The target is a DUF3846 domain-containing protein from Brevibacillus, possibly just one domain of it.

Target sequence: MIVVVKEPNKAAEIREIEGGLSPLQQIVDGRIEVVELINGFDLVCNEEFLFLDLEPNIVVNGELFFGTVFITKADDTGNFVSLSDSEVRLATMILNRMAVQLV

Starting nanobody, numbered sequentially along the chain: QVQLVESGGGLVRTGGSLRLSCAASGSVSRMDLIKWYRQAPGLQREWIATISSDDTIYYASSVEGRFTGSRENEETVYLYLNNLEPEDTAVYYCEVFVLETQAVYWGQGTQVTVSS

Computed backbone of the complex, before any changes:
Amino acid sequence: MIVVVKEPNKAAEIREIEGGLSPLQQIVDGRIEVVELINGFDLVCNEEFLFLDLEPNIVVNGELFFGTVFITKADDTGNFVSLSDSEVRLATMILNRMAVQLV
Amino acid sequence: QVQLVESGGGLVRTGGSLRLSCAASGSVSRMDLIKWYRQAPGLQREWIATISSDDTIYYASSVEGRFTGSRENEETVYLYLNNLEPEDTAVYYCEVFVLETQAVYWGQGTQVTVSS
Repeated sequence: MIVVVKEPNKAAEIREIEGGLSPLQQIVDGRIEVVELINGFDLVCNEEFLFLDLEPNIVVNGELFFGTVFITKADDTGNFVSLSDSEVRLATMILNRMAVQLV
Repeated sequence: QVQLVESGGGLVRTGGSLRLSCAASGSVSRMDLIKWYRQAPGLQREWIATISSDDTIYYASSVEGRFTGSRENEETVYLYLNNLEPEDTAVYYCEVFVLETQAVYWGQGTQVTVSS
């Protein structure tokens, strides 16, 4: 499936990944947490990001998230699905806009 | 410009206590999220505590019950180190997120040395 990944200190990028839990956990380097965004997007992050030595990455609704994250969508059954071309463009713009500044 | 300064480190005997502080120099509306780390020579950096934006405090299992975090004000937080052991010897750092600037800052660290 097609998702948009944002690594700390890097621009968001398109990534094609295999389905299933293990590929998702490898992206975020741990157990996943899902945060609902606008436009029907889901943000996937490491559920323990406050408790690990992970790099700061993005700010969403005033909250700092640490470590690699990605944007995806779920279908009506709750399964993650590929982003369309227009959704990839929007998700890329959103992630890059949310990047935290390191000083 | 904003800079973070850790202080309060020093030499203490086993079983002793110290109070570390992490303070912003310059104009800061609020330190919104603070993570404390420590690093001993030759070891990987270790996360030890987080003061989240709502002031909920989380601790690593290695320090829980011995270390206590607190917020003094918007620009200063403390980490109380109690019942110190030689393995607590390290440089202690704070990493601070400031929502107003949407930026993360680090301090230079403060040395804690625990003697037998």

Every structure and outcome here comes from computation, and none has been measured.

## Variant 1: V104N

The binder's Val104, in CDR3, rests against the target's Pro56 and Leu102 and forms backbone hydrogen bonds with its Gln101 and Val103. According to the prediction, the V104N variant binds far worse than the starting design. It has no reliable pose, probably because a polar amide is a poor match for these hydrophobic neighbours. Valine stays.

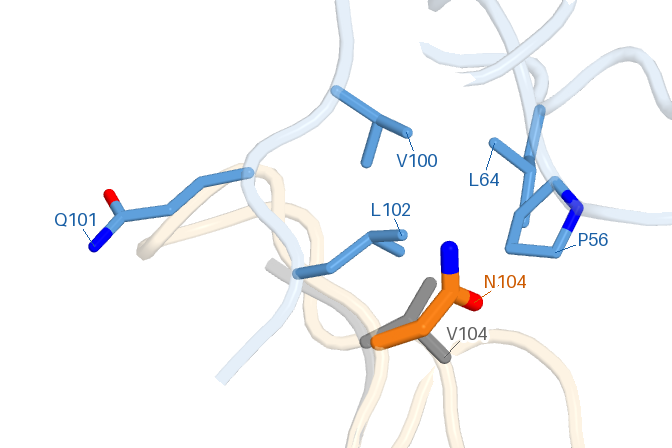
V104N laid onto the earlier pose, with the old side chain gray, the new one orange and target Pro56, Leu64, Val100, Gln101 and Leu102 blue. The close-ups each come from a single predicted structure, whose polar contacts are dashed; the text follows the consensus of the predictions, so the two can differ.

## Variant 2: A103S

Next door, the binder's Ala103 touches target Gln101. If I had to sum up the prediction for A103S in a word, it'd be better. Serine keeps the contact and adds a hydrogen bond to Gln101, so a small polar side chain seems to suit this spot. This becomes the best design so far.

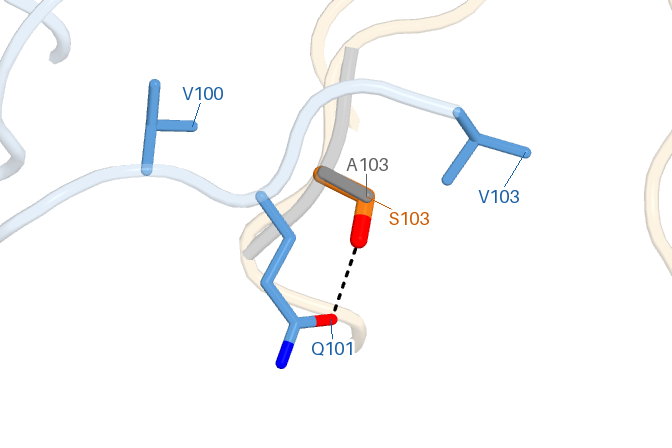
A103S beside target Val100, Gln101 and Val103.

## Variant 3: F97L

The binder's Phe97, also in CDR3, sits against a hydrophobic patch formed by target Val59, Leu64 and Val100. F97L is a probable major impairment, and the model cannot place the nanobody with confidence. Leucine is hydrophobic too, but it may lack the reach and flat face needed to cover the patch. Phenylalanine is kept.

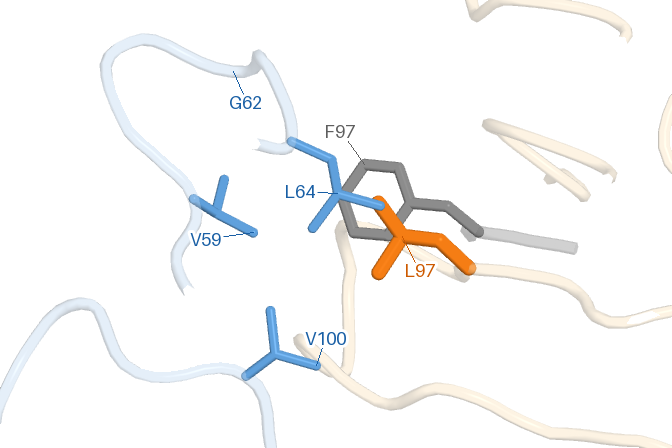
F97L with target Val59, Gly62, Leu64 and Val100.

## Variant 4: T50G

In CDR2, the binder's Thr50 lies against target Leu50 and hydrogen bonds to its backbone. With T50G, predicted binding appears diminished. Glycine makes no lasting contact, although the binder's Leu33 and Lys35 now touch that leucine. Their packing apparently cannot make up for threonine's hydrogen bond and bulk, and the substitution is dropped.

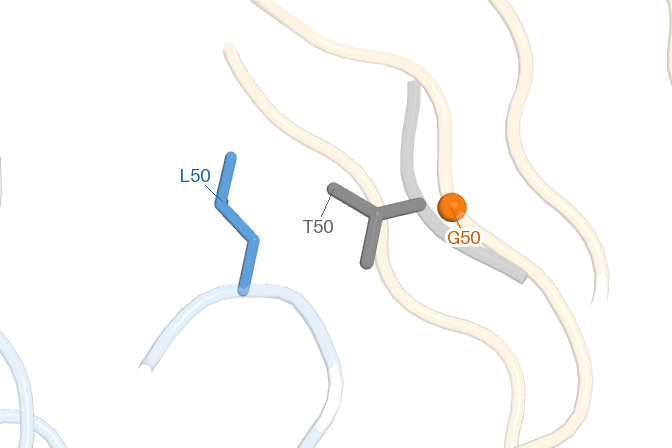
T50G next to target Leu50.

## Variant 5: Q102L

The binder's Gln102, in CDR3, pairs backbone to backbone with target Gln101. The Q102L variant is predicted to bind far worse than the best design so far, and no trustworthy pose emerges. Leucine has the same backbone groups, so the old contact doesn't explain the loss. Its branched, nonpolar side chain may simply fit poorly here. It is set aside.

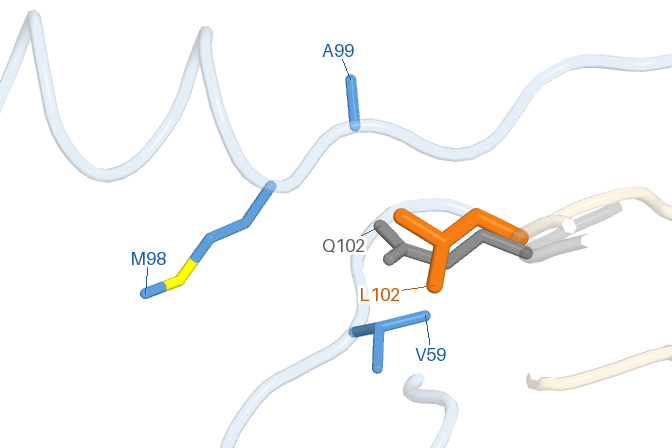
Q102L near target Val59, Met98 and Ala99.

## Variant 6: Q102N

This substitution shortens the binder's Gln102, the backbone partner of target Gln101, by one carbon. In a word, the forecast for Q102N is better. Asparagine keeps the pairing, touches target Val100 and hydrogen bonds to the backbone of target Ala99. The shorter arm may hold the amide closer to the target's main chain. Q102N joins A103S in the best design so far.

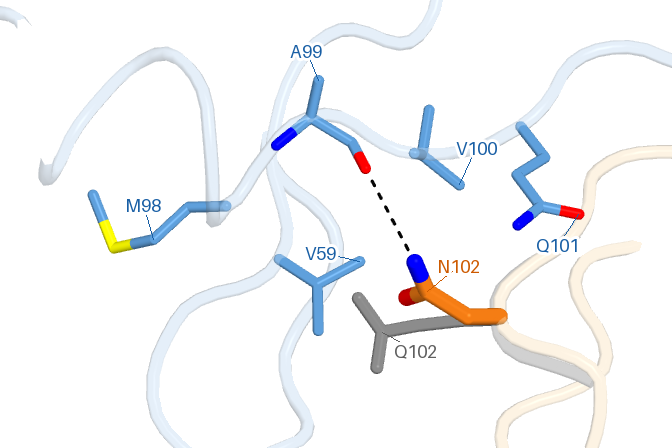
Q102N with target Val59, Met98, Ala99, Val100 and Gln101.

## Variant 7: F97Y

Here a hydroxyl is added to the binder's Phe97, the ring covering target Val59, Leu64 and Val100. F97Y on this target is a probable impairment. Tyrosine reaches the same residues, but the binder's Asn102 loses its hydrogen bond to target Ala99. The hydroxyl may be awkward to accommodate in such an oily patch, and phenylalanine remains.

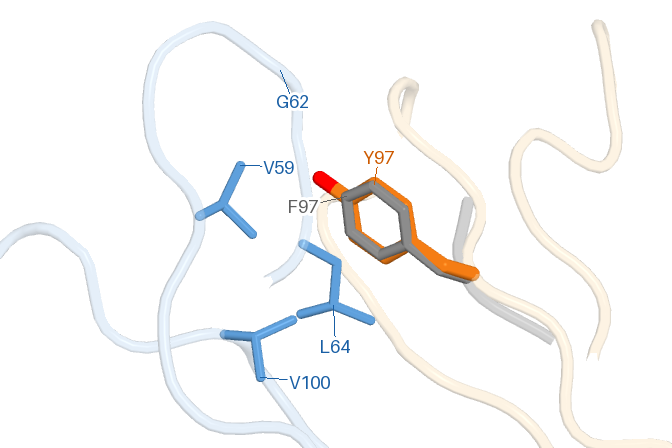
F97Y among target Val59, Gly62, Leu64 and Val100.

## Variant 8: F97A

Alanine removes the binder's Phe97 ring, which spans target Val59, Leu64 and Val100. In the presence of F97A, modelled binding appears greatly diminished, with no dependable pose. Together with the leucine and tyrosine results, this suggests that the patch needs a large aromatic surface, preferably a wholly nonpolar one. F97A is discarded.

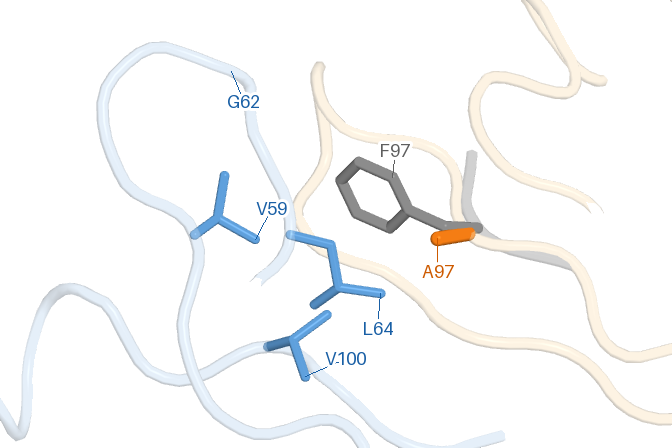
F97A laid onto the earlier pose, with target Val59, Gly62, Leu64 and Val100.

## Variant 9: Y58K

The binder's Tyr58, in CDR2, leans on target Phe51. By the prediction, the Y58K variant binds better than the best design so far. Lysine still touches Phe51 and adds a salt bridge to target Glu48, the likely source of the gain.

Nearby contacts shift too. The binder's Leu33 now touches target Leu50, its Lys35 hydrogen bonds to that leucine's backbone, and its Thr50 meets target Phe51. The bond from binder Asn102 to target Ala99 disappears. Y58K is carried forward with A103S and Q102N.

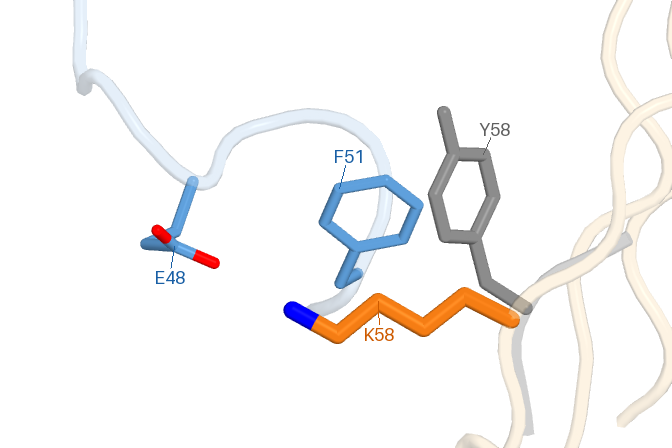
Y58K beside target Glu48 and Phe51.

## Variant 10: L33V

In CDR1, the binder's Leu33 nestles against target Leu50, Leu64 and Phe66. The short verdict on L33V is much worse, as computed. Valine only grazes Leu50 and loses the other two contacts. Being a carbon shorter and branched close to the backbone, it probably cannot reach across this hydrophobic cluster. Leucine stays.

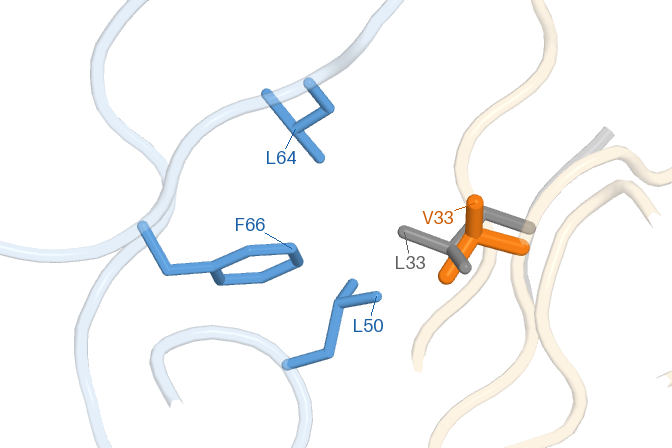
L33V with target Leu50, Leu64 and Phe66.

## Variant 11: K35H

The binder's Lys35, in CDR1, lies against target Phe66 and hydrogen bonds to the backbone of target Leu50 and Leu52. K35H is predicted to be a severe impairment, and the pose becomes uncertain. Lysine's long, flexible chain can deliver a positive charge to backbone carbonyls, something a shorter, mostly neutral histidine probably cannot copy. Lysine is retained.

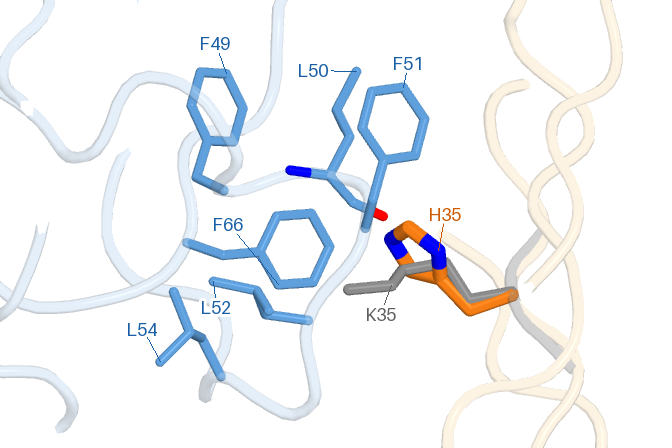
K35H laid onto the earlier pose, with target Phe49, Leu50, Phe51, Leu52, Leu54 and Phe66.

## Variant 12: N102A

At this stage, the binder's Asn102 makes only its backbone pairing with target Gln101. With N102A, binding is expected to weaken. Alanine preserves the pairing, so the contacts don't account for the difference. Since asparagine comes out ahead of glutamine, leucine and alanine, a short polar side chain seems preferred, and it stays.

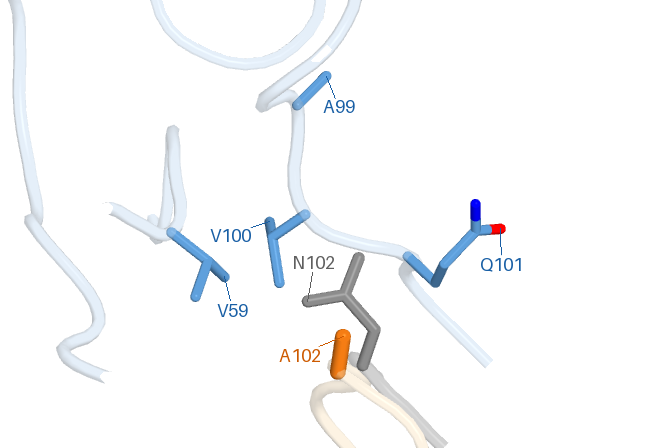
N102A near target Val59, Ala99, Val100 and Gln101.

## Variant 13: S103Y

The binder's Ser103 now rests on target Gln101 without its earlier hydrogen bond. The model has the S103Y variant binding worse than the best design so far. Tyrosine hydrogen bonds to Gln101 and touches it along with target Leu102 and Val103, yet the salt bridge from binder Lys58 to target Glu48 is lost. The bulky ring may nudge the whole nanobody, gaining local contacts at a cost elsewhere. Serine is kept.

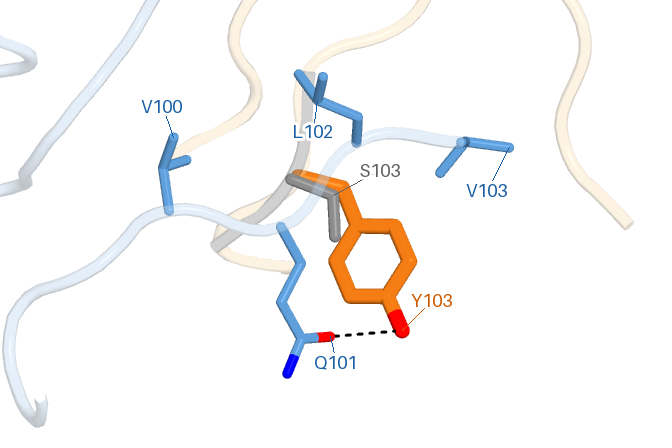
S103Y alongside target Val100, Gln101, Leu102 and Val103.

## Variant 14: K35V

Valine replaces the binder's Lys35, which touches target Phe66 and bonds to the backbone at target Leu50 and Leu52. Summed up briefly, the prediction for K35V is far worse. The nanobody adopts a different pose, in which valine just brushes target Ile38. As with histidine, losing lysine's reach and charge seems to remove an anchor. The substitution is not kept.

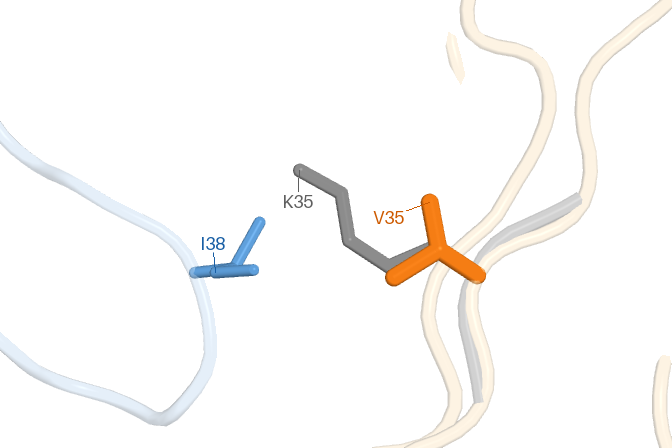
K35V near target Ile38, with the old binder laid onto the new pose.

## Variant 15: F97Y

Tyrosine again replaces the binder's Phe97 over target Val59, Leu64 and Val100, this time with Y58K present. F97Y is once more a probable impairment. The ring keeps its partners and the binder's Val104 gains a contact with target Val100, so lost contacts are not the explanation. A polar hydroxyl in hydrophobic surroundings remains the likeliest cause, and phenylalanine stays.

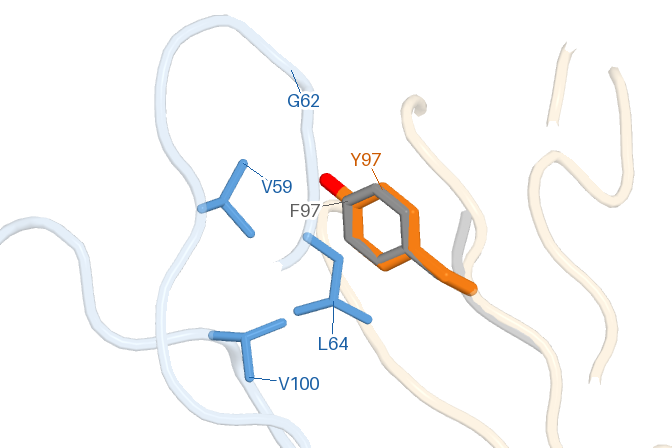
F97Y in the Y58K background, with target Val59, Gly62, Leu64 and Val100.

## Variant 16: V104T

The binder's Val104 touches target Pro56 and Leu102 while its backbone pairs with target Gln101 and Val103. In the presence of V104T, predicted binding appears sharply diminished. Threonine keeps the backbone bonds and the Pro56 contact but loses Leu102. It has nearly valine's shape, so this result, like asparagine's, points to polarity as the problem. Valine is retained.

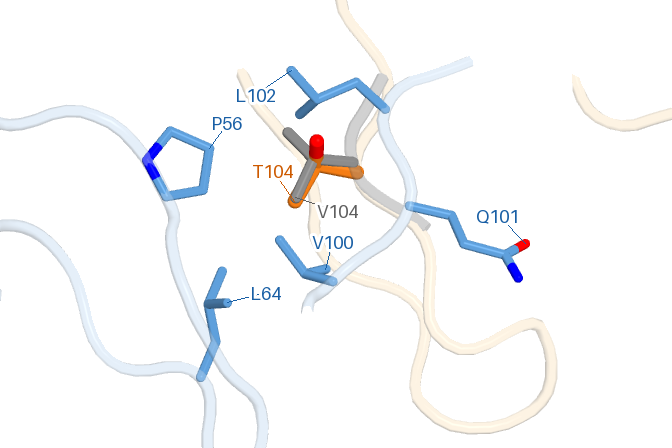
V104T with target Pro56, Leu64, Val100, Gln101 and Leu102.

## What this target wants

The best design overall carries Y58K+Q102N+A103S. It is predicted to bind far better than the starting nanobody, and its interface is modelled with confidence.

Final sequence: QVQLVESGGGLVRTGGSLRLSCAASGSVSRMDLIKWYRQAPGLQREWIATISSDDTIKYASSVEGRFTGSRENEETVYLYLNNLEPEDTAVYYCEVFVLETNSVYWGQGTQVTVSS

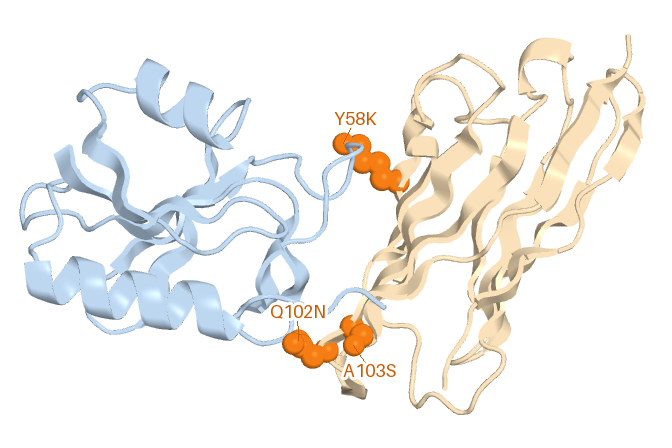
The whole final complex, with the target pale blue, the binder pale orange and the side chains from Y58K+Q102N+A103S as orange spheres.

The predictions favor closely fitting nonpolar side chains at three binder positions. Leu33 reaches target Leu50, Leu64 and Phe66, Phe97 covers target Val59, Leu64 and Val100, and Val104 sits against target Pro56 and Leu102.

Along the target's loop from Glu48 to Asp53, they favor polar and positively charged partners. The binder's Lys35 and Thr50 hydrogen bond to the loop's backbone, while its Lys58 pairs with Glu48. The binder's Tyr37 and Arg45 also meet target Asp53, and its Trp47 meets target Phe51 and Leu52, though no variant tests these framework residues.

Where CDR3 pairs with the backbone of the target's C-terminal tail, compact polar residues do best, with asparagine at binder position 102 and serine at 103. Within the binder, the predictions argue against shrinking Leu33, Thr50 or Phe97, replacing Lys35, adding polarity at 97 or 104, and placing a nonpolar side chain at 102 or a bulky ring at 103.